The target was a polyketide cyclase from Azospirillum, with this sequence: MPLVTSTTLLPVPARRVWPLVRWDGAVGDWYPGAVSMTVDGTQKGALRRLRLYDGSPVVHRLEHVSRIENAYTYAVIDGPYPVADLLAQIRLGDDGDGRAALHWTATFHPLHDPEAEAERFVRDLYDAGMARLRGLLHP

The starting design was a 66-residue minibinder: HKRTRRELEELERALEAELRALQGDLAAVESSPSAHSLPGEDRKAALAFMITYTKIKLRRTRRALQ

Here is the predicted structure of the unmutated complex.
Amino acid sequence: MPLVTSTTLLPVPARRVWPLVRWDGAVGDWYPGAVSMTVDGTQKGALRRLRLYDGSPVVHRLEHVSRIENAYTYAVIDGPYPVADLLAQIRLGDDGDGRAALHWTATFHPLHDPEAEAERFVRDLYDAGMARLRGLLHP
Amino acid sequence: HKRTRRELEELERALEAELRALQGDLAAVESSPSAHSLPGEDRKAALAFMITYTKIKLRRTRRALQ
Repeated sequence: MPLVTSTTLLPVPARRVWPLVRWDGAVGDWYPGAVSMTVDGTQKGALRRLRLYDGSPVVHRLEHVSRIENAYTYAVIDGPYPVADLLAQIRLGDDGDGRAALHWTATFHPLHDPEAEAERFVRDLYDAGMARLRGLLHP
Repeated sequence: HKRTRRELEELERALEAELRALQGDLAAVESSPSAHSLPGEDRKAALAFMITYTKIKLRRTRRALQ
């Protein structure tokens, strides 16, 4: 089962980042390709529905919310992606110098050969989201 | 909804045109004076995602035509 981790250090404190990346935050402002978003709850089983610029839906289901860290895990239960069983985690920390550390991790089953196609897609997806977040967050 | 062969061929052509346009846009950003600025890096990453996503859709369309 492939594992992809994207990590970035943002030039702002975690409190500036969390409103954008938390489960019910402004995820539609930075999630790659998204033009709109709705969220129907904040507990396990809640759905986050995104619409991409080509009209395609992406649906996330909240699986776990940490009570100790700024972190949550979600499944991607619908989307136009070359993967099945995509389970993702967002985790937000602080490096002690007023800079947020954002971690975006996924496990998944590739739908087609070569497996590298699916891994590259997830990497490019997460890298684009990280770049957009960096563009939105200025000191 | 199941697409006909004609609809798939039209989609393939549209995706090929979109891919060429996105690749051209990326090349233009890469050659610009602002390529390494924060806005330039944001634009390049967005285009890279769109290119990869379009390639996935194109591959799916071509498999359906086989």

The site combined a target helix, bearing Glu117, Phe121, Asp124 and Arg132, with loops around Pro32, Asp54 and Pro80. The binder met it with its second helix. In the middle, binder Phe49, Thr52 and Tyr53 gathered around target Phe121, while binder Met50 lay against the target's own Tyr53. Salt bridges joined binder Asp42, Lys57 and Arg59 to target Arg132, Asp54 and Glu117, respectively.

Nothing was measured at the bench; all structures and effects on binding were computed predictions. Each step made one replacement in the running best, initially the starting design, and was compared with it.

In the first step, Ala45Leu greatly weakened predicted binding. Binder Ala45 had only grazed Ala128 and Ala131 on the target helix, and with leucine there the binder could not be placed with confidence. The larger, branched side chain may have lacked room between the two helices. Alanine was retained.

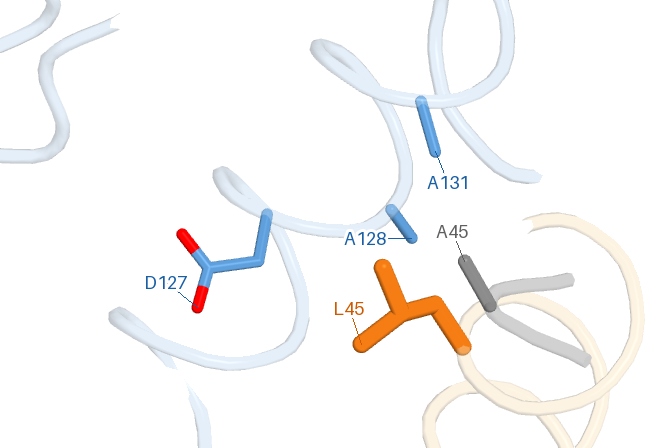
Ala45Leu beside target Asp127, Ala128 and Ala131, with the old side chain in gray, the new one in orange and target residues in blue. The close-ups each come from a single predicted structure, whose polar contacts are dashed; the text goes by what most predictions agree on, which may be fewer bonds.

The Leu38Ser form of the binder was predicted to grip the target far less tightly. Leu38 had rested against target Arg134 and His138 at one end of the interface, whereas the serine variant had no reliable binding arrangement. A short, polar side chain was probably a poor substitute for leucine's hydrocarbon surface, and the replacement was dropped.

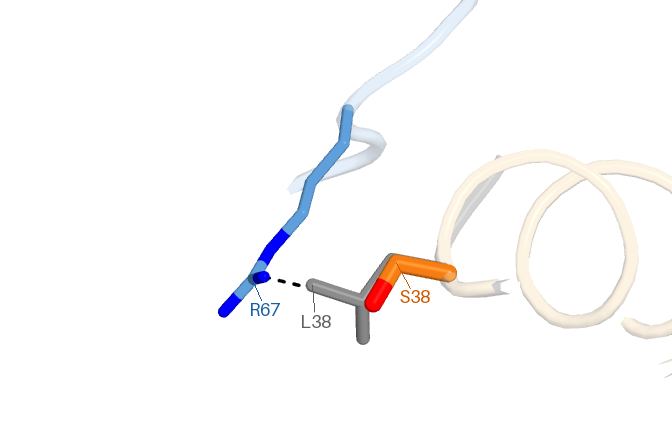
Leu38Ser with target Arg67, the old binder laid onto the new pose.

Computed affinity for the target after Asp42Val was reduced. The replacement removed the carboxylate that had paired with target Arg132, and the resulting complex was too uncertain to show what valine touched. This design may have relied on the salt bridge to hold its position. The running best stayed as it was.

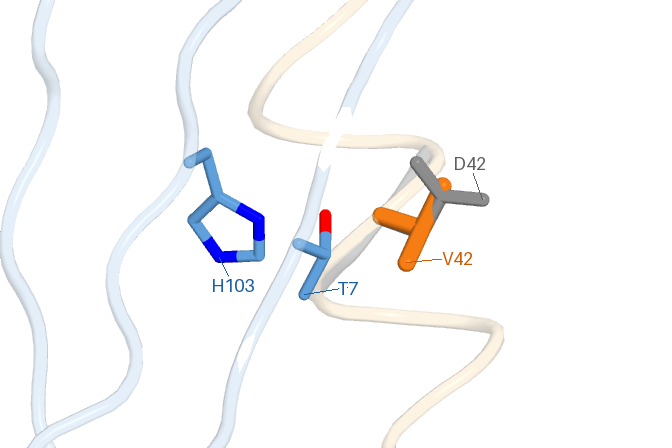
Asp42Val with target Thr7 and His103, the old binder superimposed on the new pose.

In the model, Arg60Met appeared to leave the binder much worse at binding the target. Arg60 had made only glancing contact with target Pro80, Tyr81 and Pro82, and the variant's placement was unreliable. Methionine removed a positive charge, but such light contacts did not explain so large a loss. Arginine was kept.

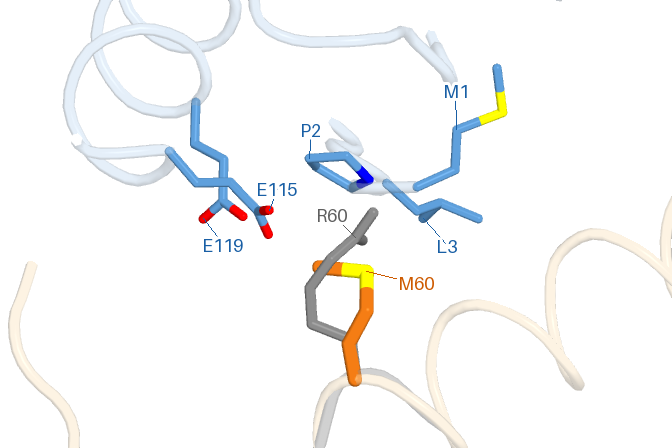
Arg60Met with target Met1, Pro2, Leu3, Glu115 and Glu119, the old binder overlaid on the new pose.

Swapped into the running best, Tyr53Ser impaired predicted binding. The binder's tyrosine had nestled among target Leu52, Tyr53, Asp54, Pro80 and Phe121, forming hydrogen bonds to Asp54 and Ser56. Serine kept a hydroxyl but presumably could neither fill that space nor reach those partners. No well-defined complex emerged, and the starting design remained the running best.

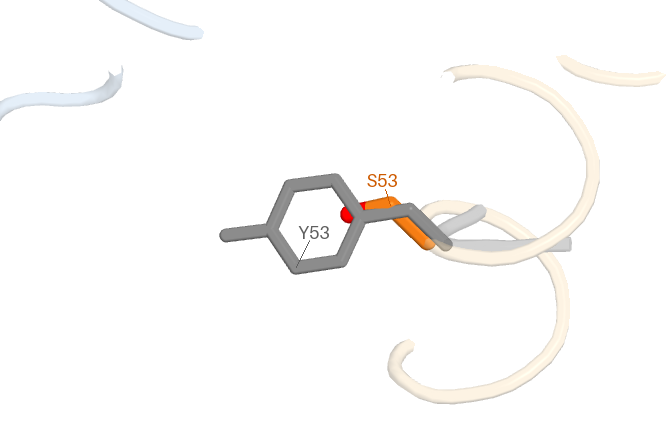
Tyr53Ser with the old binder laid onto the new pose and no target residue near enough to draw.

In the sixth step, Ile56Tyr greatly strengthened predicted binding. Isoleucine had touched target Pro82 and Glu117. Tyrosine kept Pro82, gave up Glu117 and added Pro80, Tyr81 and Phe121, spanning the target's loop and helix. Aromatic rings pack well against proline and against one another, which likely accounted for the gain. This variant became the running best.

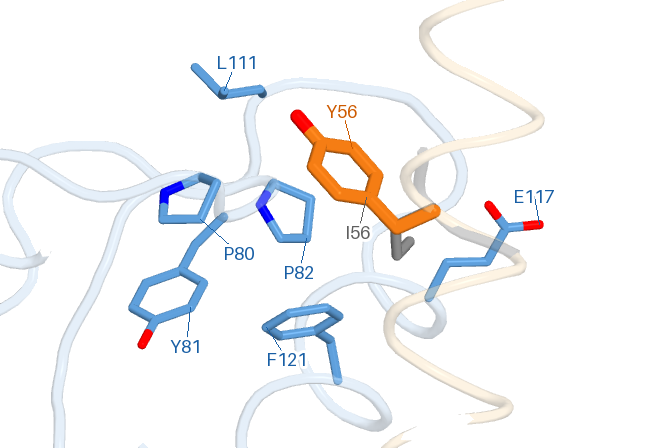
Ile56Tyr among target Pro80, Tyr81, Pro82, Leu111, Glu117 and Phe121.

The Tyr56Val form was expected to hold the target much more loosely. The replacement took away the ring that had lain against target Pro80, Tyr81, Pro82 and Phe121, and the binder's position became uncertain. Valine branches close to the backbone, like the original isoleucine, and was probably too short to cover this patch. Tyr56 stayed.

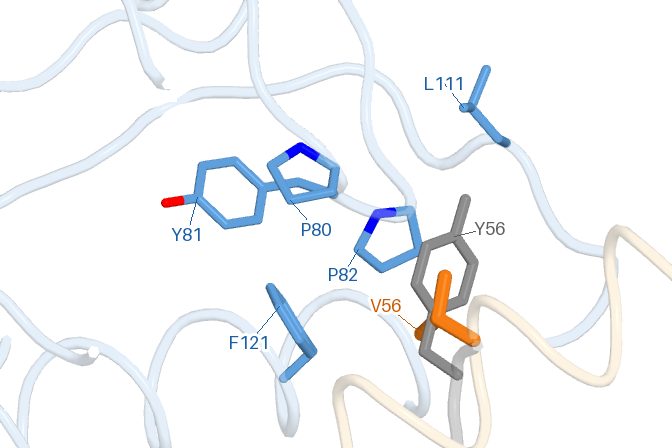
Tyr56Val beside target Pro80, Tyr81, Pro82, Leu111 and Phe121.

Modelled affinity after Lys57Arg fell sharply. Binder Lys57 had formed a salt bridge with target Asp54; the arginine variant gave no trustworthy complex and was set aside. Since both side chains are positive, charge alone could not explain the result. Arginine's broad, flat guanidinium group may have fitted poorly where lysine's compact amino group had sat.

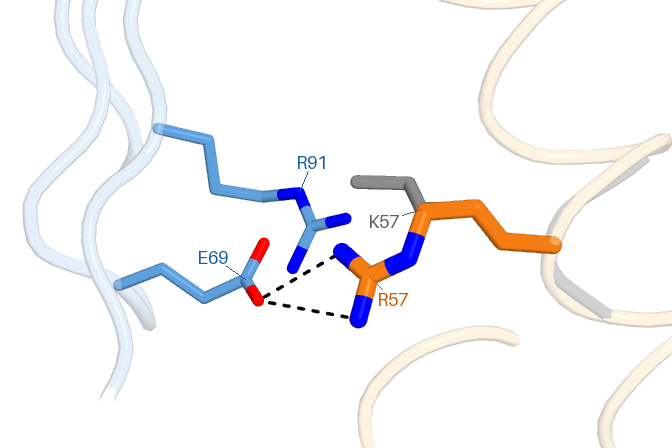
Lys57Arg with target Glu69 and Arg91, the old binder superimposed on the new pose.

Leu38Ala appeared, in the model, to make the design a much poorer binder. In the running best, Leu38 only brushed target His138, and alanine did the same, while binder Phe49 picked up a contact with target Gly33. These contacts did not account for the loss, although it echoed the earlier result with serine. Leucine remained in place.

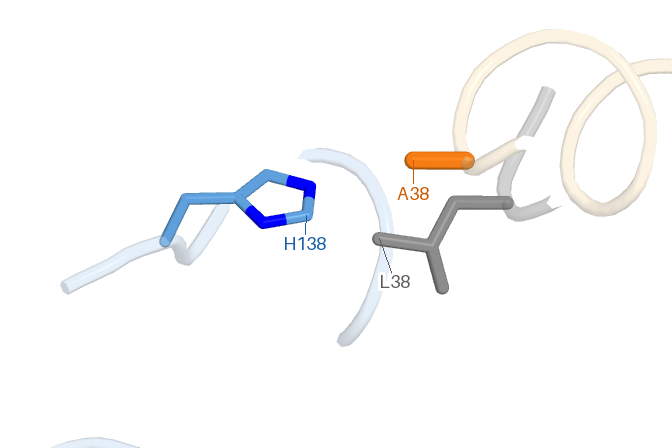
Leu38Ala next to target His138.

Introduced into the running best, Tyr56Leu severely impaired computed binding. Leucine still reached target Pro82 and Phe121 but no longer packed against Pro80 or Tyr81, and binder Tyr53 also lost its contact with Phe121. In exchange, binder Phe49 met target Gly33 and Tyr53, and binder Arg60 formed a hydrogen bond to the backbone of target Pro80. Those additions did not compensate, suggesting that position 56 needed the breadth of a ring as well as hydrophobic character. Tyrosine was kept.

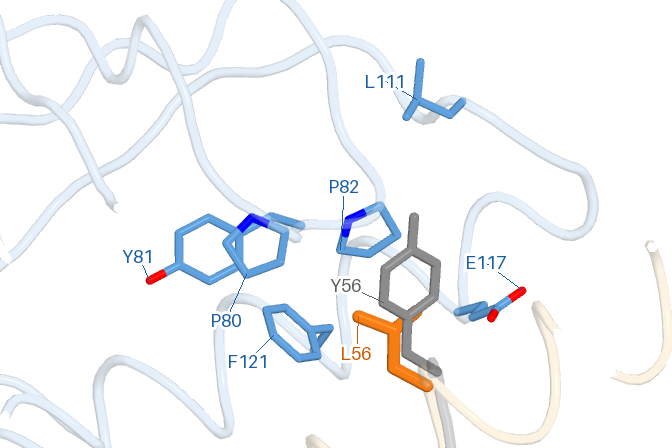
Tyr56Leu among target Pro80, Tyr81, Pro82, Leu111, Glu117 and Phe121.

The predicted effect of Tyr53Glu was to weaken binding greatly. The binder lost the ring that had packed between target Leu52, Pro80 and Phe121, and it could no longer be positioned reliably. In the original arrangement, glutamate would also have brought a negative charge close to target Asp54, plausibly exchanging a hydrogen bond for repulsion. The replacement was discarded.

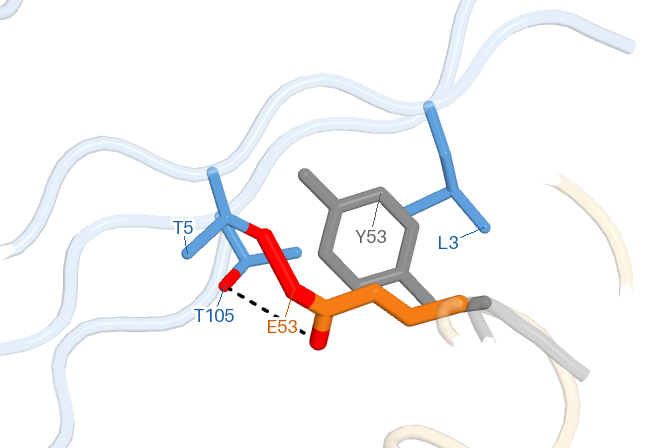
Tyr53Glu with target Leu3, Thr5 and Thr105, the old binder overlaid on the new pose.

The Tyr53Gln form of the binder had a far weaker predicted grip on the target. Glutamine is neutral and can form hydrogen bonds, yet it too left the complex ill defined. Repulsion from target Asp54 therefore could not be the whole explanation at this position. Serine, glutamate and glutamine all lacked tyrosine's ring and far-reaching hydroxyl, the likelier common cause. Binder Tyr53 was retained.

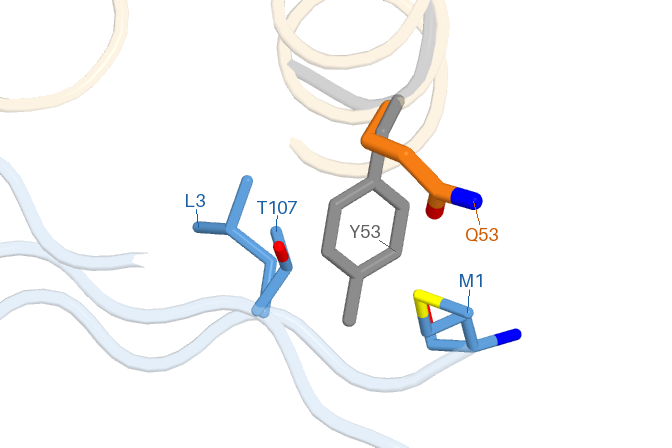
Tyr53Gln with target Met1, Leu3 and Thr107, the old binder laid onto the new pose.

Expected affinity after Tyr56Gly was greatly reduced. Glycine offered no side chain to the target's Pro80 loop or to Phe121, and no dependable binding arrangement was found. Its flexibility may also have loosened the binder's helix, although the valine and leucine results suggested that lost packing was reason enough. The running best was unchanged.

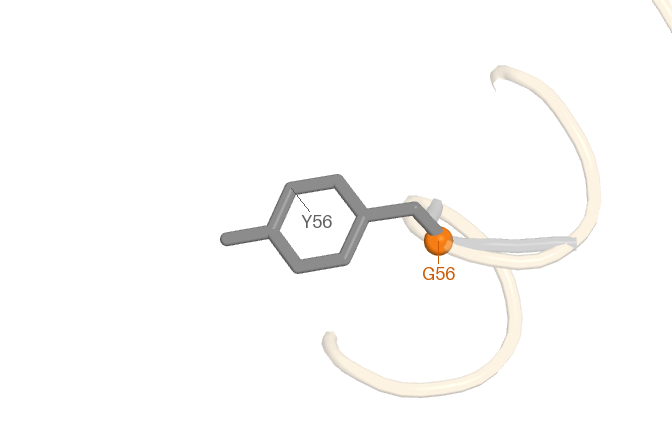
Tyr56Gly with the old binder superimposed on the new pose and no target residue close enough to show.

Asp42Val, now made alongside Tyr56, appeared in the model to leave the binder better at binding the target. Aspartate had packed against target Arg132 and formed a salt bridge with it; valine instead settled against target Ala131, a small nonpolar partner. Binder Leu38 regained its contact with target Arg134, and binder Phe49 added one with target Asp124.

The same replacement had lowered predicted binding in the third step, when the binder differed only in having Ile56. Tyr56 may have anchored the helix well enough for the salt bridge to be traded profitably for nonpolar packing. Val42 was carried forward with Tyr56.

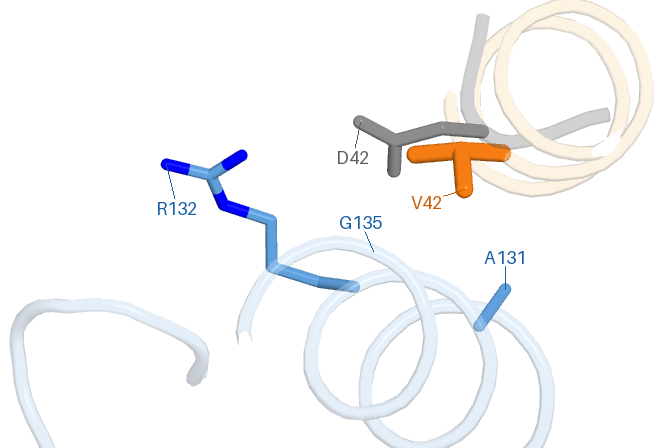
Asp42Val beside target Ala131, Arg132 and Gly135.

Placed in the running best, Met50Tyr boosted predicted binding. Methionine had leaned on target Tyr53, and the new tyrosine preserved that contact while extending to target Gly33. Glycine leaves its backbone accessible to a flat ring, so broader coverage of these loops was a reasonable explanation. Tyr50 joined Val42 and Tyr56 in the running best.

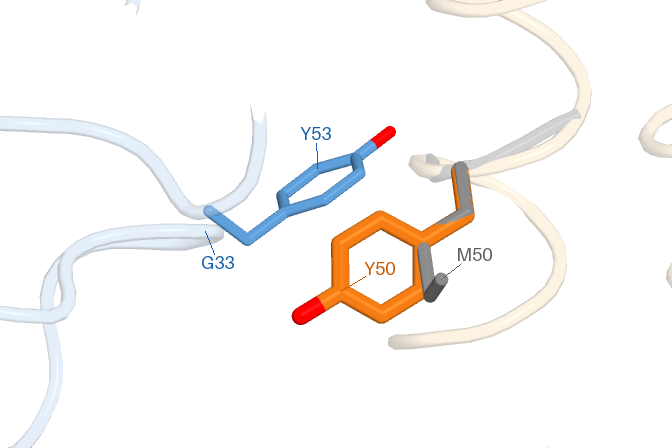
Met50Tyr beside target Gly33 and Tyr53.

What Arg60Lys did to computed binding was weaken it. Arginine had only skimmed target Pro80, and lysine made no lasting contact with the target. Together with the methionine result, this suggested that neither a long side chain nor a positive charge sufficed here, but the sparse contacts left the preference for arginine unexplained. Arg60 was kept.

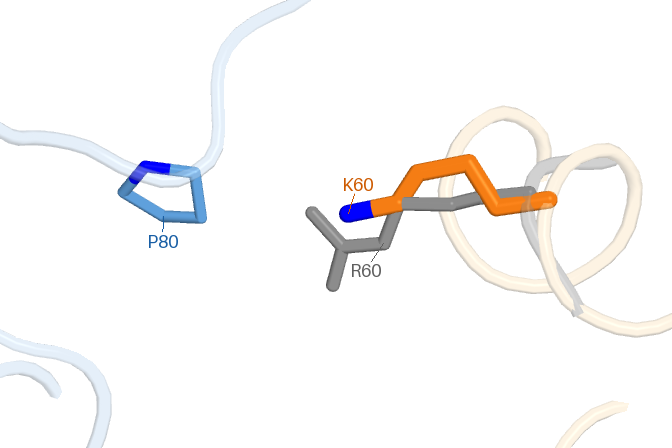
Arg60Lys near target Pro80.

The best design of the series carried Asp42Val, Met50Tyr and Ile56Tyr. It was predicted to bind far better than the starting design, through a confidently modelled interface, and had this sequence: HKRTRRELEELERALEAELRALQGDLAAVESSPSAHSLPGEVRKAALAFYITYTKYKLRRTRRALQ

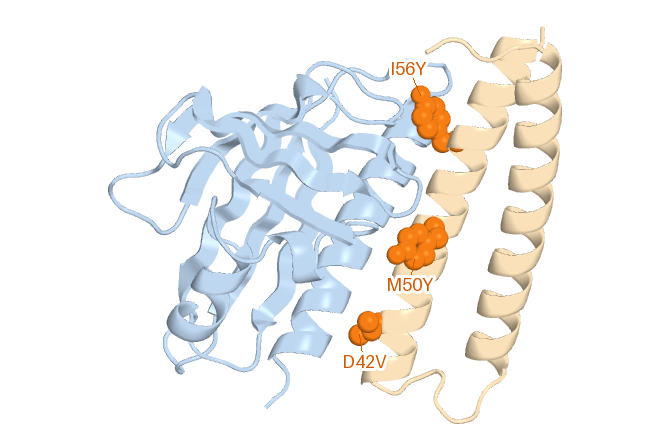
The whole final complex, with the target in pale blue, the binder in pale orange and the side chains that differ from the start as orange spheres.

Against this target, the predictions favored a helix with an aromatic center, in which binder Phe49, Tyr53 and Tyr56 surrounded target Phe121. Position 53 did best with tyrosine, which combined packing with hydrogen bonds to target Asp54 and Ser56. Position 56 favored a ring broad enough to cover target Pro80 through Pro82, and position 50 a tyrosine against target Gly33 and Tyr53. Polar contacts bordered this center. Binder Lys57 paired with target Asp54, while binder Thr52, Arg59 and Arg63 engaged target Asp124, Glu117 and His112, respectively, although these latter positions, like Phe49, were never varied.

Elsewhere on the binder, the predictions favored leucine at 38, a small alanine at 45, arginine at 60, and valine at 42 only once Tyr56 was present. They argued against smaller, nonaromatic side chains at 53 or 56, shortening at 38 and added bulk at 45. Even exchanges of lysine and arginine at 57 and 60, which preserved the charge, came at a cost in predicted binding.